The target is a DUF1330 domain-containing protein from Mycobacteriaceae.

Target sequence: MTTLEPATLERFVAADPDGPVVMLNLLRFVPGGADKYMQYIQQFNSTGVGERYGVTIVYAGVGDPPVVTTGGPDWDMVVVVSYPSRKHFVQMINDPDYRRFENLRTEALAATILQPTRPMQ

Starting nanobody sequence: DVQLVESGGGLVQAGGSLRLSCAASGFTSSRAFMYWGRQAPGKGREWVSFISSNGRLKAYASSVKGRFTISRDNAKNTLYLQMNNLKPEDTALYYCAKGAKYSANPKYASWGQGTQVTVSS

In silico complex, binder last:
């Protein structure tokens, strides 16, 4: 999901149009990618897009080597991010302020999963 | 009670070196993301370097990459910044910071009071 297609975004919103979404971010950086990812965070902060769309960081952690894997990379970071709705996420990624620096995230990553989840009660 | 005390600043000629220290207390440093930031006269605060809690991820601003090295000694609860080949543009108040619980975002970090570095030509 490094590149988001419009049809994928439509299905994403339709799956739960009004409920909150919690996004699991699994991140593996290219060499030098941590520098670009920190630049991405700096732009995210300076533009205020997080506040604009109600973004909340639920958890962030650094990866140690996995204890069990059936393939896939060792993850450098795990970040869990909450949005008030799937529509808020779509609005954020389409915001012109966000679009100007989204490539910093894309270029930083050798591998990634951006997995939507529904919070359990 | 989180406390961050920077030291090691001073006046140095261009091309010289300084090593900054940040003594941390009130938290377990091996469980925290740590940062160096700086603020030059008349400018906003900028991040300089980042180190993950396990020390495996390090990142640098492009202006300092190759010249500065971040490190941590978790047994001493201390963060370091080795600054080599200093330039007049490096003149600034240097701050260390602890990341917020479960956050890699420096916006939510707790910052120290800073140590002055002045680089003369």

All structures and binding outcomes here are computed predictions, not measurements.

## Mutant 1: R56F

Introducing R56F into the binder's CDR2 sharply decreases its predicted affinity. In the starting design, R56 hydrogen bonds to the backbone of target G63, in a loop. Phenylalanine cannot donate that bond, which may contribute, but the mutant has no reliably modelled complex in which to check. The starting design remains the running best.

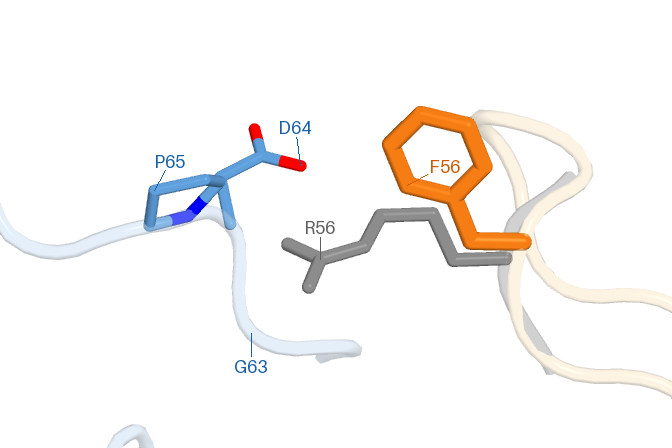
R56F is shown near target G63, D64 and P65, with the old side chain gray, the new one orange and target residues blue. Dashes in these pictures mark polar contacts in a single prediction; the text counts only contacts that most of the models share.

## Mutant 2: A104F

With A104F in CDR3, predicted affinity increases relative to the running best. Alanine only grazes target I41 and M77. Phenylalanine packs against both, reaches target I57 and A60, and makes a backbone hydrogen bond to target N45. The ring probably fills a hydrophobic space between helix and strands that a methyl group leaves empty. A104F is carried forward.

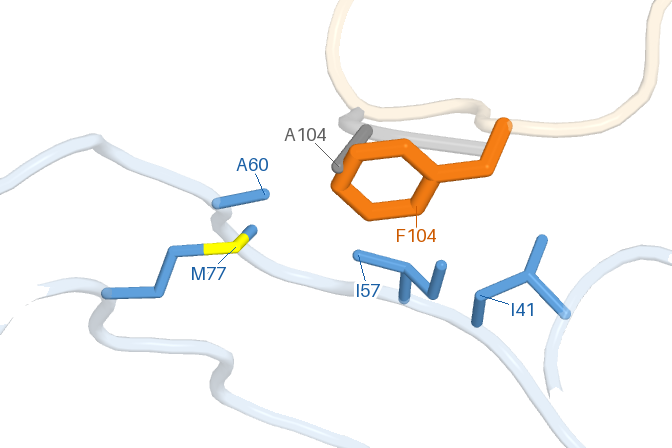
A104F is shown with target I41, I57, A60 and M77.

## Mutant 3: S29F

If the binder takes S29F in CDR1, its complex is expected to form about as readily as before. Neither side chain makes lasting contact with the target, so the added hydrophobic surface apparently has nothing to cover. S29 is kept.

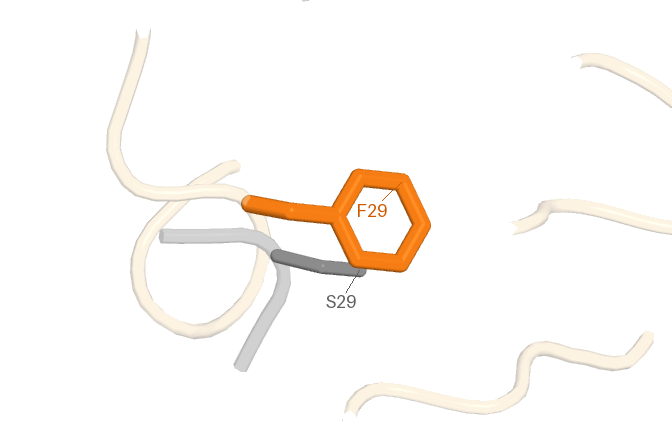
S29F is shown with no target residue close enough to draw.

## Mutant 4: Y102L

Against the running best, Y102L in CDR3 is predicted to leave binding about unchanged. Tyrosine lies along target strand residues V58, Y59 and A60, whereas leucine rests on Y59 alone. That smaller hydrophobic contact seems sufficient here, but it offers no advantage and Y102 stays.

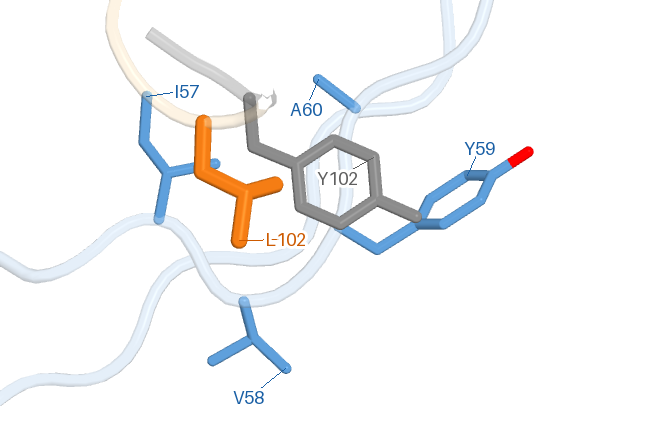
Y102L appears beside target I57, V58, Y59 and A60.

## Mutant 5: F104R

The F104R mutant is predicted to bind far less tightly than the running best. F104 sits among target I41, I57, A60 and M77, and with arginine in this CDR3 position no dependable binding arrangement emerges. The likely cause is the cost of burying a charge among nonpolar side chains. F104 is retained.

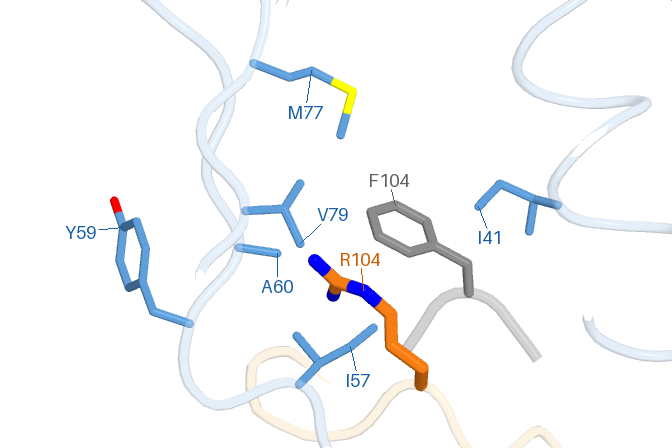
F104R is laid onto the earlier design's pose, with target I41, I57, Y59, A60, M77 and V79.

## Mutant 6: A59K

The predicted outcome of A59K in CDR2 is a large loss of binding. Binder A59 fits against target helix residues A34 and M38, while the lysine mutant cannot be placed on the target with confidence. A long, charged side chain probably lacks room so close to the helix, even with the acidic target D35 nearby. A59 stays.

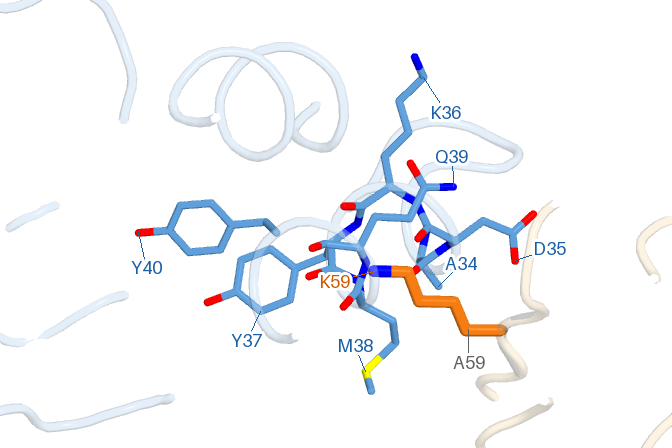
A59K is laid onto the earlier design's pose, beside target residues A34 through Y40.

## Mutant 7: Y108H

Introducing Y108H into CDR3 leaves predicted affinity essentially unchanged. Tyrosine only brushes target E51, and histidine has no consistent partner on the target, so there seems to be little to lose at this peripheral position. The substitution is not adopted.

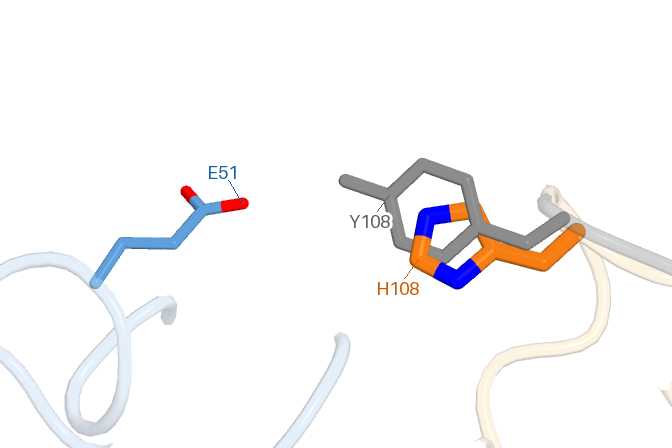
Y108H is shown with target E51.

## Mutant 8: N54Y

With N54Y in CDR2, computed affinity falls below that of the running best. N54 packs against target V62 and hydrogen bonds to target D64 and the backbone of G63. Tyrosine maintains none of these contacts. Binder R56 picks up a salt bridge to D64 and a bond to the G63 backbone, without making up the difference. The short amide appears better matched to this loop, and N54 is kept.

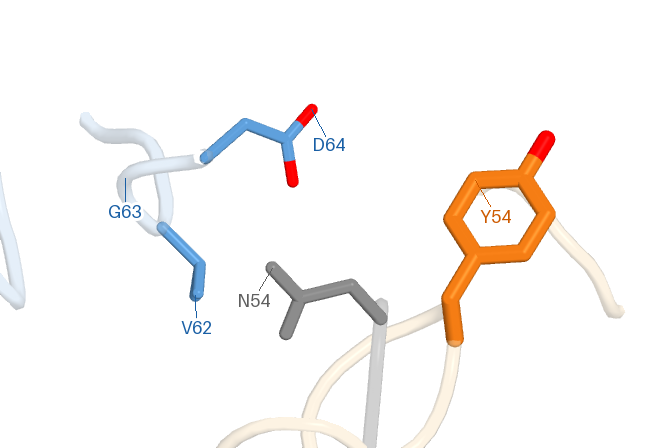
N54Y appears beside target V62, G63 and D64.

## Mutant 9: Y102I

If the binder takes Y102I, its complex is expected to form less readily. Tyrosine's packing along target V58, Y59 and A60 gives way to a glancing contact with target I57, and binder F104 loses its backbone bond to target N45. Since leucine is tolerated, shape is a likelier problem than size: isoleucine branches next to the backbone and may not lie against the strand as well. Y102 stays.

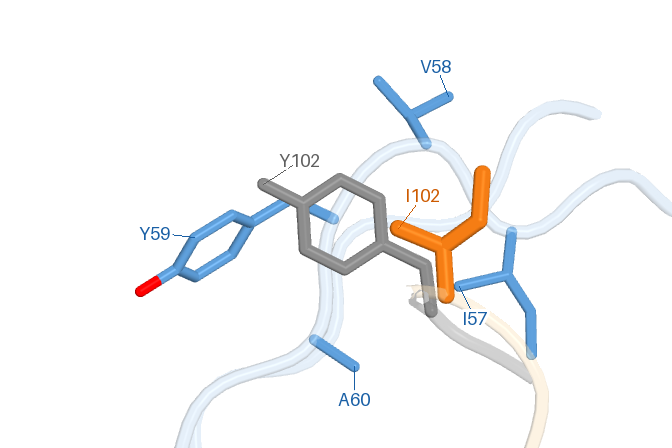
Y102I is shown with target I57, V58, Y59 and A60.

## Mutant 10: S53F

Against the running best, S53F in CDR2 is predicted to make a poorer binder. Phenylalanine packs against target V62, which serine scarcely reaches, and binder R56 trades its packing on target P65 for a bond to the G63 backbone. These contacts do not clearly explain the loss, though they show that added packing need not help. S53 is retained.

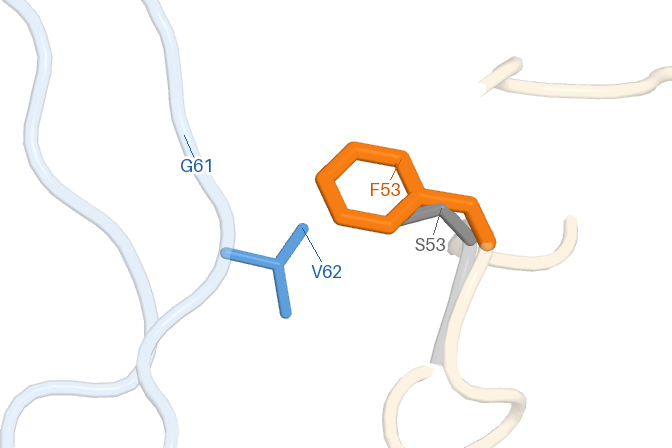
S53F appears near target G61 and V62.

## Mutant 11: F33N

The predicted outcome of F33N in CDR1 is an improvement. F33 touches target V62 and M77 in the starting design but has no stable contact in the running best, which carries F104. Asparagine itself only skims V62. Meanwhile, binder F104 gains target G61 and V62 and binder N105 gains target I41, although binder A59 and Y102 lose some packing. Removing a redundant ring may give CDR3 more room to settle. F33N joins A104F in the running best.

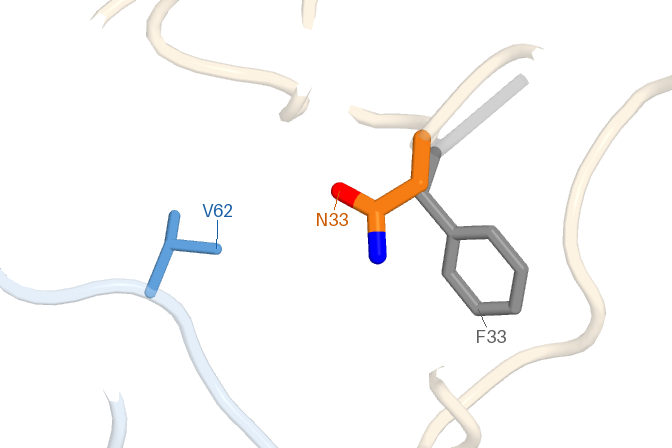
F33N is shown with target V62.

## Mutant 12: Y35L

Introducing Y35L into CDR1 decreases predicted affinity. Binder Y35 rests against M38 on the target helix, and leucine makes no steady contact. CDR3 also shifts, with Y102 regaining strand contacts while F104 and N105 lose those just acquired. Leucine may be too short, or the wrong shape, to support this part of the interface. Y35 stays.

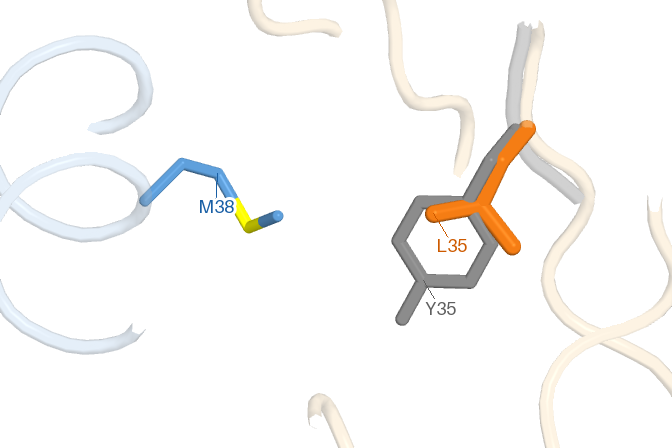
Y35L is shown with target M38.

## Mutant 13: Y35F

With Y35F, modelled affinity roughly matches the running best. Phenylalanine still reaches target M38, though more lightly than tyrosine. Set beside Y35L, this suggests that the aromatic ring matters more than the hydroxyl. The running best keeps Y35.

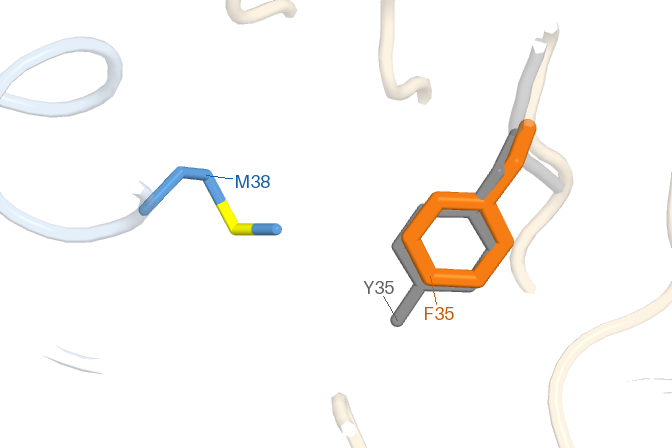
Y35F appears beside target M38.

## Mutant 14: F104L

If the binder takes F104L, its complex is expected to form about as readily. In the running best, F104 contacts target A60, G61, V62, M77 and V79. Leucine keeps M77 and turns toward target Y37 and I41. In this background, a smaller hydrophobic side chain apparently finds comparable packing. F104 is kept.

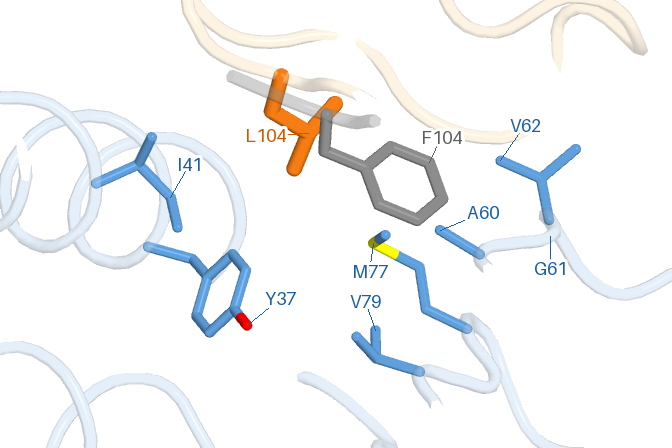
F104L is shown among target Y37, I41, A60, G61, V62, M77 and V79.

## Mutant 15: A109F

Against the running best, A109F in CDR3 is predicted to make a better binder. Neither residue holds a contact with the target, so direct packing does not explain the gain. Binder Y102 adds target I57, V58 and A60, while binder F104 leaves target G61 and V62 and binder L57 leaves target M77. The new ring may act indirectly by shaping CDR3. A109F is carried forward with F33N/A104F.

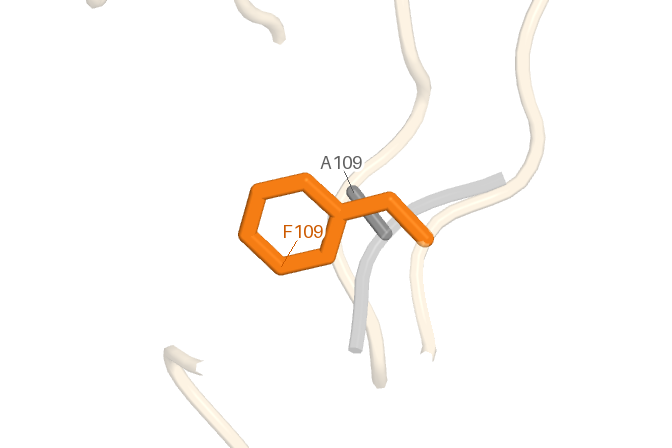
A109F is shown with no target residue near enough to draw.

## Mutant 16: F104L with F109 present

The F104L mutant is now predicted to bind less tightly than the running best. Here F104 packs against target I41, I57 and A60 and makes a backbone bond to target N45. Leucine retains only I41, and binder Y102 loses target I57. Leucine's ability to stand in for the ring thus seems to depend on the rest of CDR3, so a neutral substitution deserves retesting when its background changes. F104 stays.

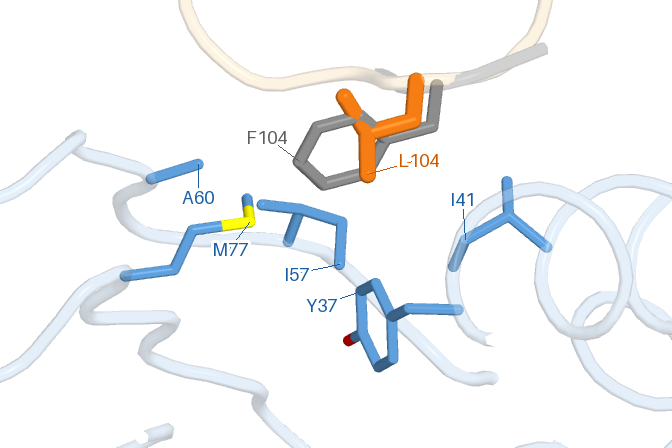
F104L is shown among target Y37, I41, I57, A60 and M77.

## Mutant 17: A59W

The predicted outcome of A59W in CDR2 is a large loss. Alanine sits against target A34, whereas tryptophan packs against target D35 and M38 and hydrogen bonds to the D35 backbone. In exchange, the binder's framework loses the packing of W47 on target M38 and of K65 on target D35. As with lysine, the extra bulk probably disturbs the close fit against the helix. A59 is retained.

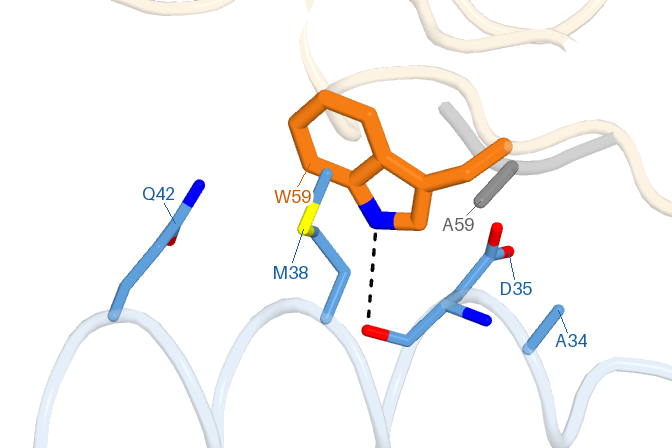
A59W appears beside target A34, D35, M38 and Q42.

## The best design and what the target wants

The best design of the series is F33N/A104F/A109F. It is predicted to bind far better than the starting nanobody, and its interface is modelled with confidence.

Final sequence: DVQLVESGGGLVQAGGSLRLSCAASGFTSSRANMYWGRQAPGKGREWVSFISSNGRLKAYASSVKGRFTISRDNAKNTLYLQMNNLKPEDTALYYCAKGAKYSFNPKYFSWGQGTQVTVSS

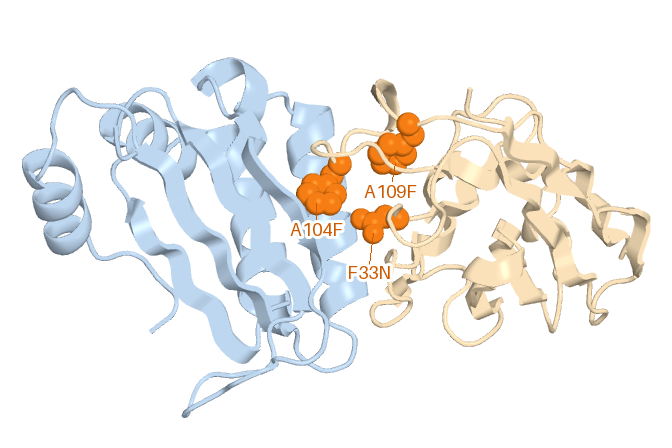
The whole final complex is shown with the target pale blue, the binder pale orange and the side chains that differ from the start as orange spheres.

The predictions favor a large hydrophobic side chain at binder position 104, facing target I41, I57 and A60. Phenylalanine is the most dependable of those tried, and leucine matches it only before A109F is added. Position 102 needs a side chain that lies along the target strand around Y59, with tyrosine or leucine preferred to isoleucine. An aromatic residue at 35, asparagine at 33 and phenylalanine at 109 are also favored, the last two probably for indirect reasons.

At the target loop around G63 and D64, the predictions favor keeping CDR2 polar, with N54 for hydrogen bonding, R56 beside the loop and a small S53. Against the target helix they favor a small residue at binder position 59, among framework contacts from W47 to target M38 and Q42 and from Y60 and K65 to target D35. Binder F50, S52, L57 and N105, and the salt bridge from K107 to target E51, complete the modelled interface, though neither they nor the framework residues are tested by substitution.

The changes to avoid, on these predictions, are arginine at binder position 104, bulk at 59, and aromatic rings at 53, 54 or 56.